# Substitutions in a nanobody against a DUF3870 protein

The target is a DUF3870 domain-containing protein from Actinomycetes, or possibly one domain of it.

Target sequence: MGREIIVTGYAKMPTGTMVRALYGTLAMGARVDIETHTIIEGWASLFAPQTQKWVSELLTGRNLMSDDTEFVDRIQRDYWGSAQGAICQCYRDMVRRYRETYARQEAGSTSQHGSTPATQTGDESPMP

The binder is a nanobody, numbered sequentially along its chain.

Starting sequence: EVQLVESGGGLVQAGGSLRLSCVASGIIIENHLMAWYRQPPGNERDWVATITKRTINYADSVKGRFTVSRDNAKNTLYLQMNSLEPEDTATYYCWDGKNKIWGQGTLVTVSS

Predicted complex (target, then binder):
């Protein structure tokens, strides 16, 4: 059975009328399958429910270990709001935190350059 | 019994195409988060693509060349692979993220 974890990312919100009540921190989170590094469900602390859903759907299914620039590209291209930069920064912070935390928990089996199959804590081979 | 069974792998020359199938039995995969992974010989498993109810996401290395689709009537996930390169040589696995089930894999070999 695949284990899931929660990882978060944060960024400061710019000033503006749309986000005035959040002159603090934008938060982003994801429930992640640690065997596959896949976001099973994602969220961000945006006030408009439609915007929250749209961002959540873009997060779902992304892989936190893959070189995948599309989330940031889509936000930069298609999110025409004052939180655009903060959303991208949140995502980058979340990816960084995931990779750093994962590396720390797996340090006993690999060098910094020796990515291994995720077999140290579970079986990564396909199971017939 | 719940199973995912991949097929469609084989030997192909660089620049060629293959379509992989992942047939599910014992579950209905409609709207599931489903993914393709590949394991090159002697290397770790790499993410290829994920399909959800509303989105499809691809690793940068396959964008524009690979396409995921799902046929709910046949309970089958597809991976169309075009413009294949030797670096695409791997065993390809499908994964059901809802049930955490892997298929057995199908080997794709791309010759130069």
């Amino acid at each position: 059975m695949g284990r899931e974890i929660i990882v978060t990312g944060y960024a400061k919100m710019p000033t503006g009328t749309m986000v005035r009540a959040l002159y603090g921190t934008l938060a982003m989170g994801a429930r992640v399958d640690i065997e596959t590094h896949t976001i099973i469900e994602g969220w961000a602390s945006l006030f408009a429910p439609q915007t929250q859903k749209w961002v959540s759907e873009l997060l779902t299914g992304r892989n936190l270990m893959s070189d995948d620039t599309e989330f940031v590209d889509r936000i930069q291209r298609d999110y025409w709001g004052s939180a655009q930069g903060a959303i991208c920064q949140c995502y980058r912070d979340m990816v960084r935190r995931y990779r750093e935390t994962y590396a720390r928990q797996e340090a006993g089996s690999t060098s910094q350059h020796g990515s291994t199959p995720a077999t140290q804590t579970g079986d990564e081979s396909p199971m017939p | 019994e719940v199973q995912l069974v991949e097929s469609g792998g084989g030997l192909v020359q660089a620049g060629g195409s293959l379509r992989l199938s992942c047939v599910a039995s014992g579950i209905i995969i409609e709207n599931h988060l489903m993914a393709w992974y590949r394991q090159p010989p002697g290397n770790e498993r790499d993410w290829v693509a994920t399909i959800t109810k509303r989105t499809i996401n691809y690793a940068d290395s396959v964008k524009g060349r690979f396409t995921v689709s799902r046929d709910n009537a046949k309970n089958t996930l597809y991976l169309q692979m075009n413009s294949l390169e030797p670096e695409d040589t791997a065993t390809y696995y499908c994964w059901d993220g809802k049930n955490k089930i892997w298929g057995q894999g199908t080997l794709v070999t791309v010759s130069s």

The site spans the target's strand residues E4, D33, T38 and I40, helical E57, and loops that include E35, T36 and T60 through N63. Nothing here is measured in a lab: structures and outcomes alike are computed predictions.

Each variant is built from and compared with the template, the best design so far. All substitutions are in the binder.

## T50R and T52D

Would the T50R/T52D variant be predicted to bind weaker than the template, or stronger?

Result: Much weaker, by prediction. In the template's CDR2, T50 hydrogen-bonds to the backbone of target G61, and T52 rests on target T60. The variant has no reliable placement. Charged side chains may fit poorly where small threonines lie close against the target's loop.

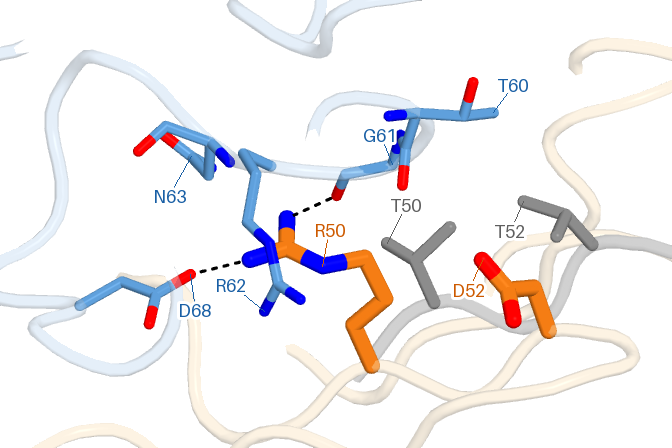
T50R and T52D near target T60, G61 and R62, with old side chains gray, new ones orange and target residues blue. Each close-up shows one of several predicted models, with close polar atoms joined by dashes; some don't hold up in repeat predictions, and the text doesn't count them.

## I28A and E30R

Is the I28A/E30R variant predicted to be a stronger or weaker binder?

Result: Neither, about on par. These CDR1 positions make no steady target contact before or after, which probably explains their tolerance. Binder N57 loses its hydrogen bond to target T60 and its packing on target R62, at no evident cost. The template stays.

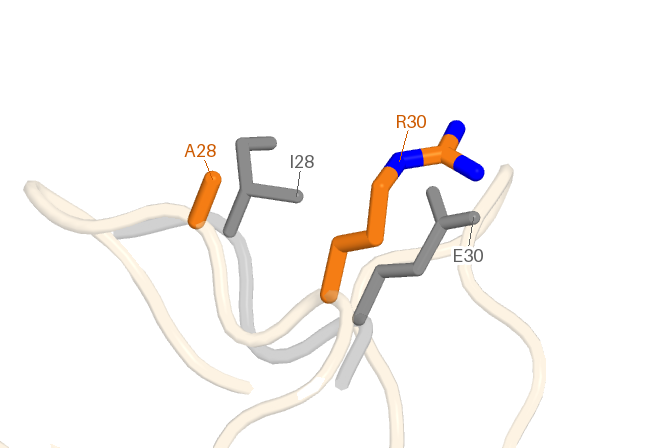
I28A and E30R, with no target residue close enough to draw.

## T52P and W95Y

Would T52P with W95Y be a step backward?

Result: Yes, predicted binding worsens sharply. The template's W95, in CDR3, covers target D33, T36 and T38, while T52 meets target T60. The model cannot place the variant with confidence. Tyrosine offers a smaller ring and proline may distort CDR2, so either could be responsible.

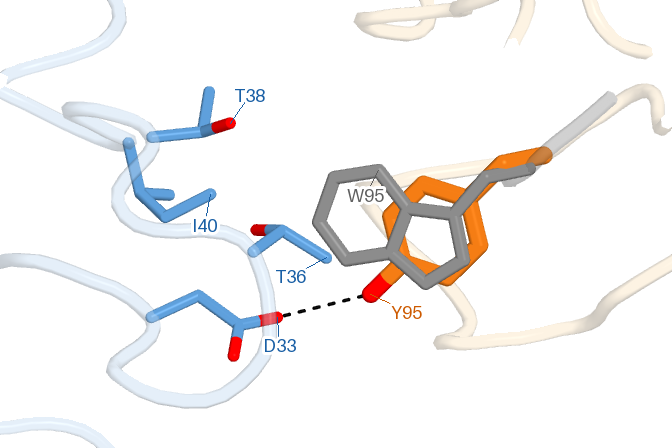
W95Y beside target D33, T36, T38 and I40.

## T50R and R54I

If the T50R/R54I variant were made, would it be expected to lose grip?

Result: Yes, its modelled grip loosens greatly. The template's R54, in CDR2, forms a salt bridge with target E57, though it also lies near the like-charged target K53. Isoleucine cannot form that bridge, and arginine at 50 may crowd target G61. No dependable pose emerges to separate these effects.

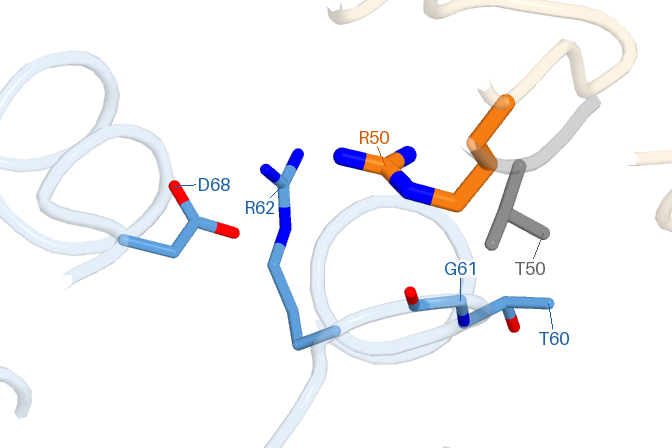
T50R near target T60, G61, R62 and D68.

## T50V and R54G

With T50V and R54G, would the modelled binder hold on more firmly?

Result: No, far less firmly in the model. Valine keeps threonine's shape but lacks a hydroxyl to offer target G61, and glycine removes the side chain that meets target E57. Both losses are plausible causes, though the variant's placement is too uncertain to tell.

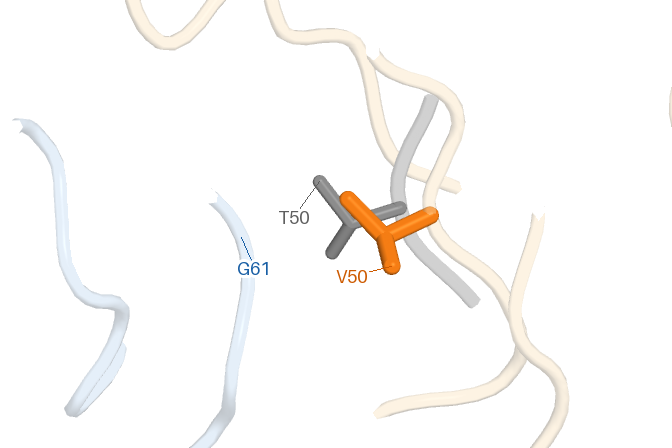
T50V beside target G61.

## T50N and W95H

Is the T50N/W95H variant computed to bind more tightly than the template?

Result: No; predicted binding is weaker. Binder N50 keeps the hydrogen bond and packing with target G61, but H95 reaches only target T36, giving up D33 and T38. The pose shifts: binder L33 leaves target I40, and framework Y37 loses its bond to the target's T36 backbone. The smaller ring is a plausible cause, although it is not tested alone.

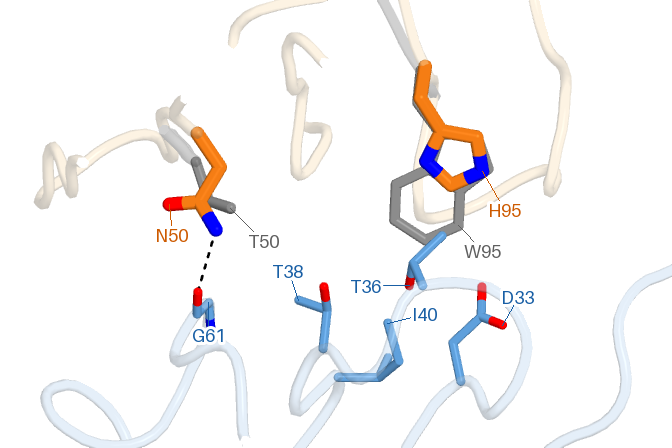
W95H and T50N with target D33, T36, T38, I40 and G61.

## L33Q and T52V

Would the L33Q/T52V variant be expected to bind weaker, or stronger?

Result: Much weaker, most likely, with no convincing modelled pose. The template's L33, in CDR1, packs against target T38 and I40, a patch that probably suits a hydrocarbon better than glutamine's polar amide. Valine also removes the hydroxyl from binder position 52, beside target T60.

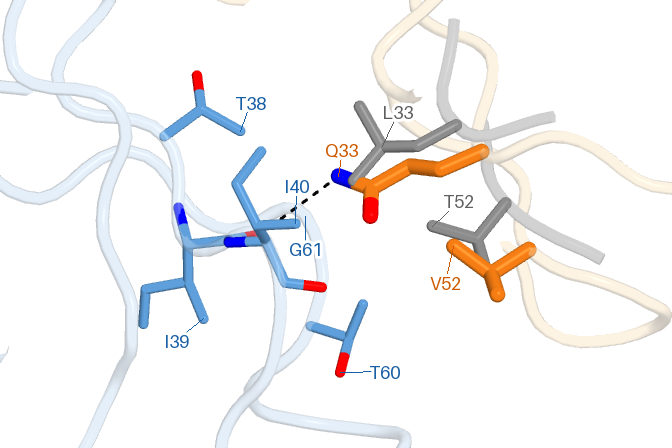
L33Q and T52V near target T38, I40, T60 and G61.

## L33A and N57E

Is the L33A/N57E variant predicted to be a stronger or weaker binder?

Result: Far weaker, as computed. Alanine is probably too short to replace leucine against target T38 and I40. The template's N57, in CDR2, hydrogen-bonds to target R62 and the target's T60 backbone. Glutamate might pair with the arginine, but cannot donate a bond to a backbone carbonyl. The variant finds no trustworthy pose.

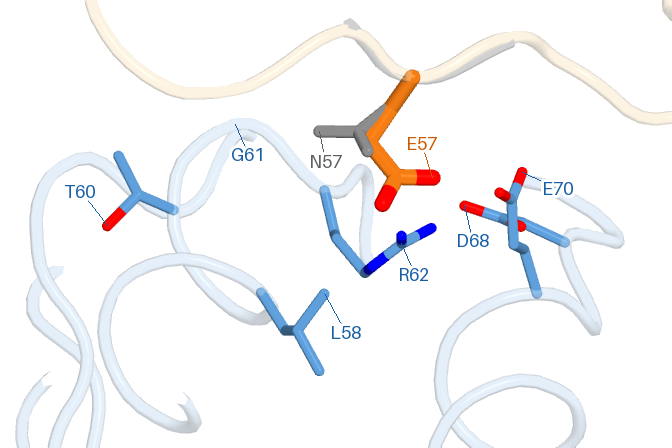
N57E, with the variant laid onto the template's pose, near target T60, G61, R62 and E70.

## T55N and K100H

Would T55N with K100H set this binder back?

Result: Yes, predicted binding falls steeply. The template's T55, in CDR2, packs on target E57, and K100, in CDR3, forms salt bridges with target E4 and D33. Histidine is shorter and mostly uncharged, so it probably cannot serve that acidic pair. The variant's position on the target is unresolved.

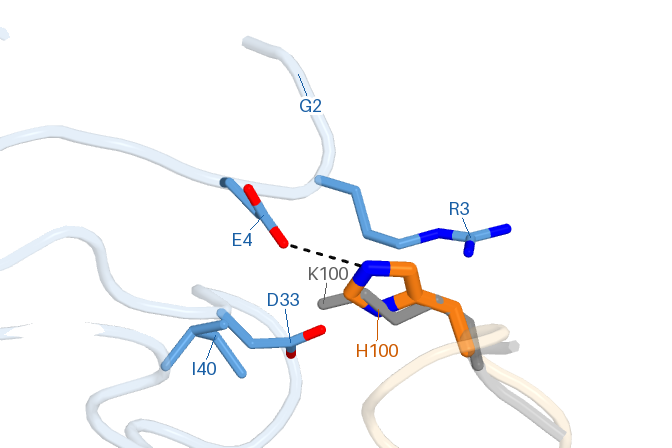
K100H near target G2, E4, D33 and I40.

## L33I and T55N

Would the L33I/T55N variant be expected to lose grip on the target?

Result: No, its modelled grip tightens. Binder I33 stays on target I40 and trades T38 for T60, while N55 replaces packing on target E57 with a hydrogen bond to its backbone. Either may supply the gain. Since T55N is acceptable here, K100H looks the likelier cause of the previous loss. This variant becomes the template.

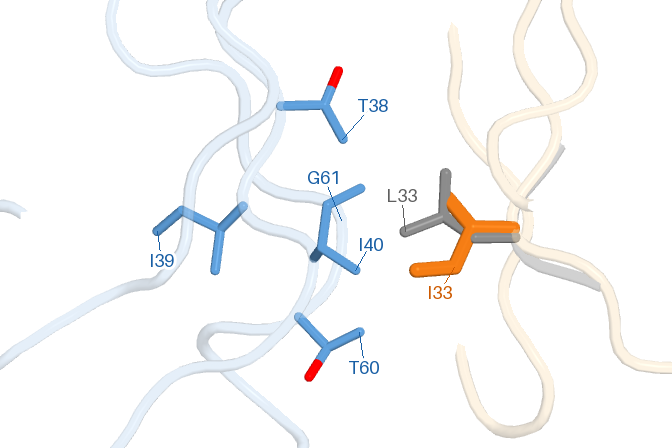
L33I among target T38, I40, T60 and G61.

## N57H and N99E

With N57H and N99E, would the modelled binder hold on more firmly?

Result: Yes, more firmly by prediction. Binder H57 keeps the bond to the target's T60 backbone and packs on target G61 as well as R62, though the hydrogen bond to R62 goes. A flat ring that can donate a bond seems to suit this loop. In CDR3, N99 has no steady contact and E99 only grazes target M1. Both substitutions enter the template.

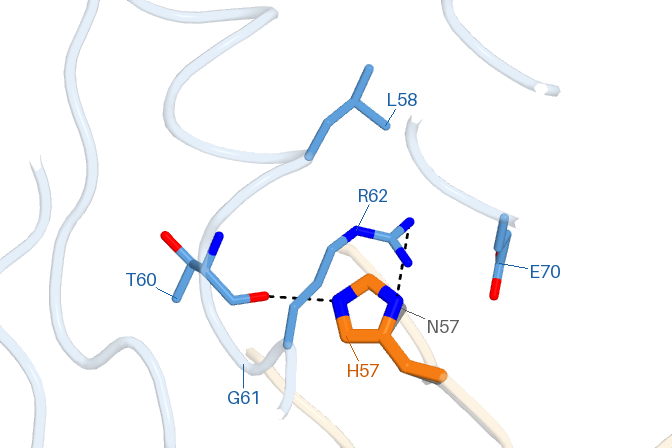
N57H beside target T60, G61 and R62.

## H57K and G97L

Is the H57K/G97L variant predicted to bind more tightly?

Result: No; computed binding is much weaker, and no pose is well supported. Lysine replaces the ring lying on target G61 and R62 and brings positive charge toward that arginine. The template's G97, in CDR3, only brushes target I40, and there may be little room for leucine.

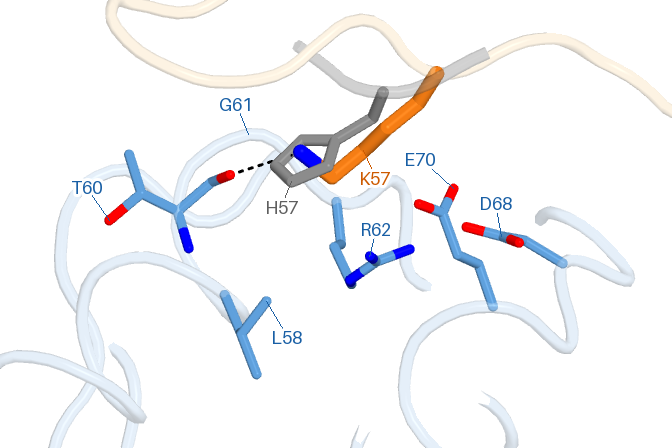
H57K near target T60, G61, R62 and E70.

## T50I and E99G

Would the T50I/E99G variant be predicted to bind weaker, or stronger?

Result: Far weaker, most likely; the model settles on no clear arrangement. Isoleucine adds bulk and removes the hydroxyl next to target G61. Binder E99 has only a marginal contact with target M1 to lose, although glycine could make CDR3 floppier.

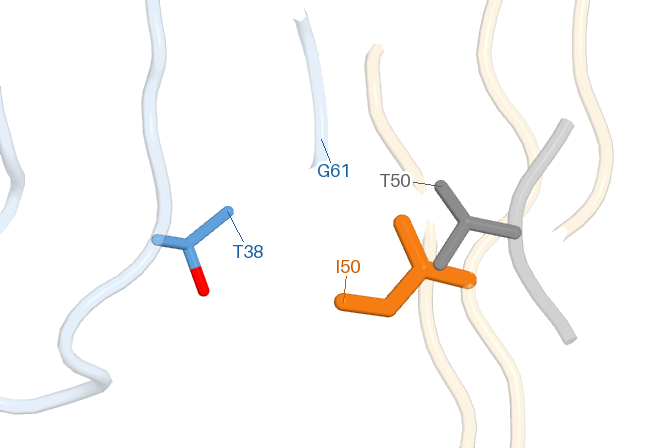
T50I near target T38 and G61.

## T52N and Y58H

Is the T52N/Y58H variant computed to be a stronger or weaker binder?

Result: Weaker, in the model. Binder T52 packs on target T60, whereas N52 scarcely reaches it. Also in CDR2, Y58 makes light contact with target D68 and E70, and H58 makes no steady contact. Thinner packing at both positions may explain the decline.

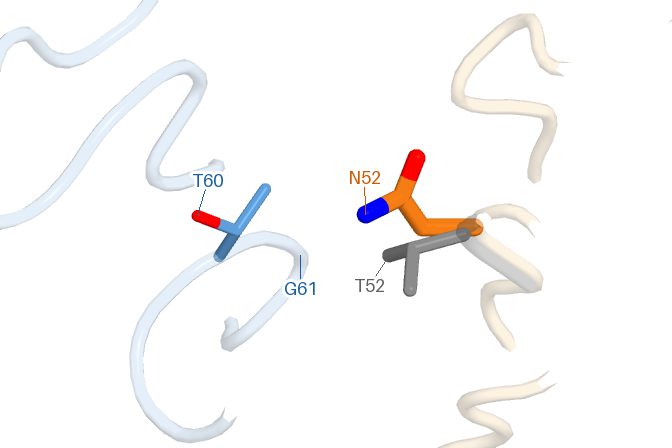
T52N beside target T60 and G61.

## I28S and R54W

Would I28S with R54W be a step backward?

Result: No, a predicted step forward. In this template, R54 packs on target E57 and sits near the positive target K53. W54 removes that repulsion, hydrogen-bonds to target E57 and packs on both it and T60. Binder position 28 stays out of contact, so the tryptophan is the likelier source of the gain. The template takes both substitutions.

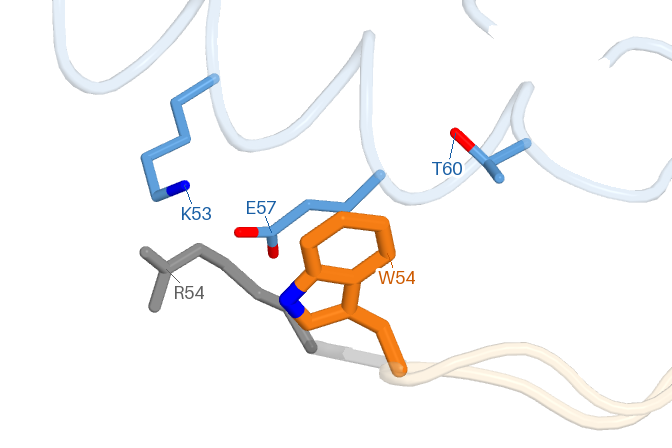
R54W near target K53, E57 and T60.

## T50N and T52V

If the T50N/T52V variant were made, would it be expected to lose grip?

Result: Yes, its predicted grip loosens greatly. T50 in the current template simply packs on target G61; N50 adds a bond to that residue's backbone, and V52 still meets target T60. Yet binder W54 loses its hold on target E57 and T60. Locally reasonable substitutions may thus unsettle the rest of CDR2.

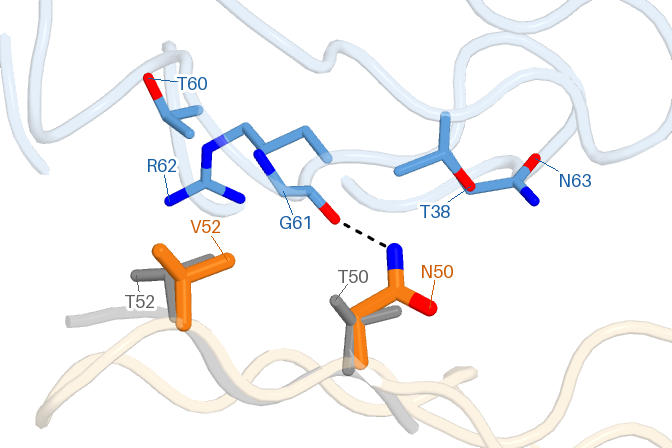
T50N and T52V near target T38, T60, G61 and R62.

## T50N and W54H

With T50N and W54H, would the binder be predicted to hold on more firmly?

Result: No, much less firmly, as modelled. Binder N50 again gains a bond to target G61. H54 keeps the bond and packing with target E57 but no longer covers target T60, and the binder's framework D60 leaves target D68. Ring size may matter, though these modest contact changes do not fully explain so large a drop.

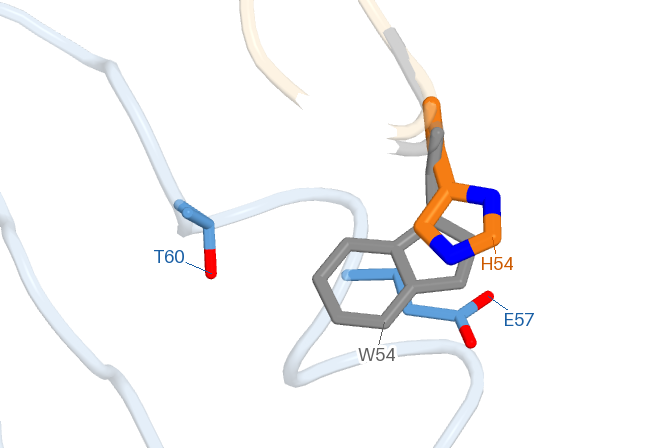
W54H beside target E57 and T60.

## T50S and W95Q

Is the T50S/W95Q variant expected to bind more tightly?

Result: No; predicted binding is far weaker, with no credible pose. Serine lacks threonine's methyl group, which may help it pack on target G61. Flexible glutamine is probably a poor replacement for the broad ring covering target D33, T36 and T38.

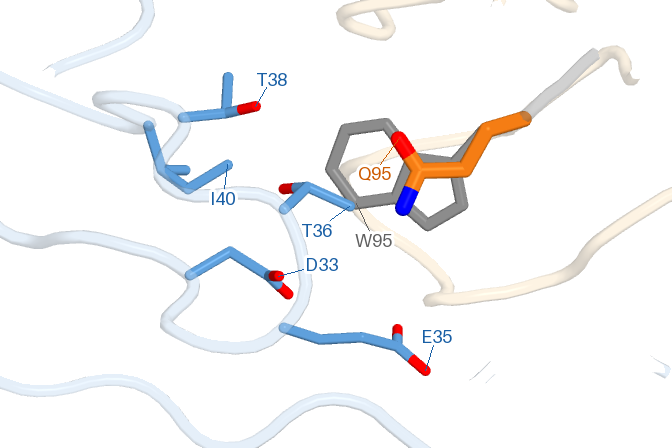
W95Q, with the variant laid onto the template's pose, near target D33, T36, T38 and I40.

## G97F and E99D

Would the G97F/E99D variant be expected to bind weaker, or stronger?

Result: Much weaker, by prediction. Where glycine only skims target I40, binder F97 packs on target D33, T36, T38 and I40. However, binder W95 loses target D33 and T36, and Y37 loses its bond to the target's T36 backbone. Neither acid at binder position 99 makes steady contact. The phenylalanine appears to compete for the surface the tryptophan already uses.

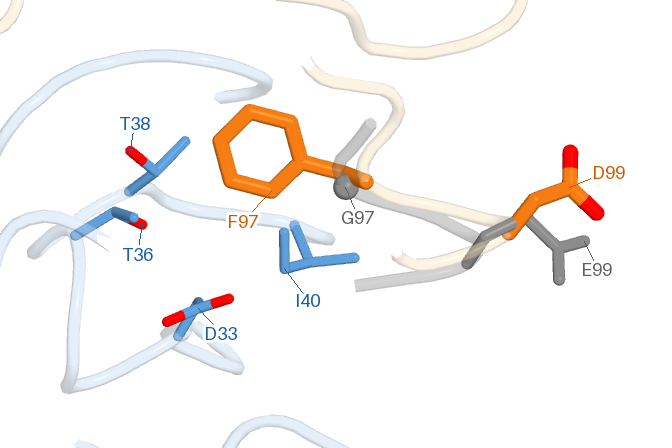
G97F and E99D with target D33, T36, T38 and I40.

## The best design

The best design carries I28S, L33I, R54W, T55N, N57H and N99E. It is predicted to bind far better than the starting nanobody, with a confidently modelled interface.

Final sequence: EVQLVESGGGLVQAGGSLRLSCVASGISIENHIMAWYRQPPGNERDWVATITKWNIHYADSVKGRFTVSRDNAKNTLYLQMNSLEPEDTATYYCWDGKEKIWGQGTLVTVSS

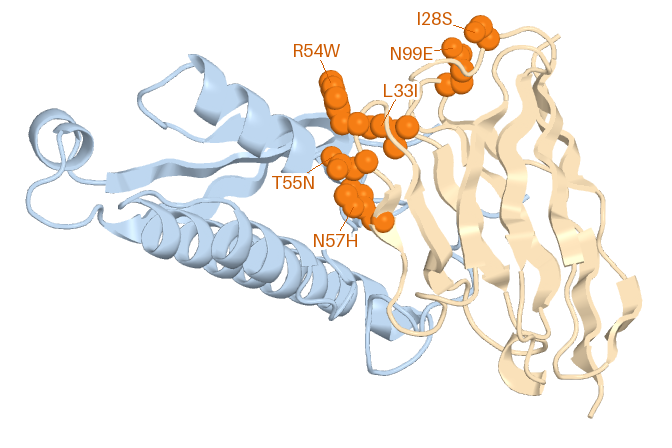
The whole final complex, with the target pale blue, the binder pale orange and side chains that differ from the start as orange spheres.

## What this target wants

Because substitutions come in pairs, single-position preferences are inferences.

Along target E57 to R62, the predictions favor side chains that combine packing with hydrogen bonding: binder W54 on target E57 and T60, N55 at the target's E57 backbone, and H57 along target T60 to R62. Small threonines suit binder positions 50 and 52; every variant replacing either fares worse. Binder position 33 appears to need a branched hydrophobic residue against target I40.

Around the target's strands, the predictions favor the broad ring of binder W95 over target D33, T36 and T38, and the positive K100 by target E4 and D33. The framework contributes too, with Y37 on target T36, W102 on target E35 and T36, W47 on target N63 and S66, and D60 on target D68. Binder positions 28 and 30 seem tolerant.

The predictions discourage smaller side chains at binder position 95, bulk at 97, loss of charge at 100, and new contacts gained at the expense of those a neighbor already makes.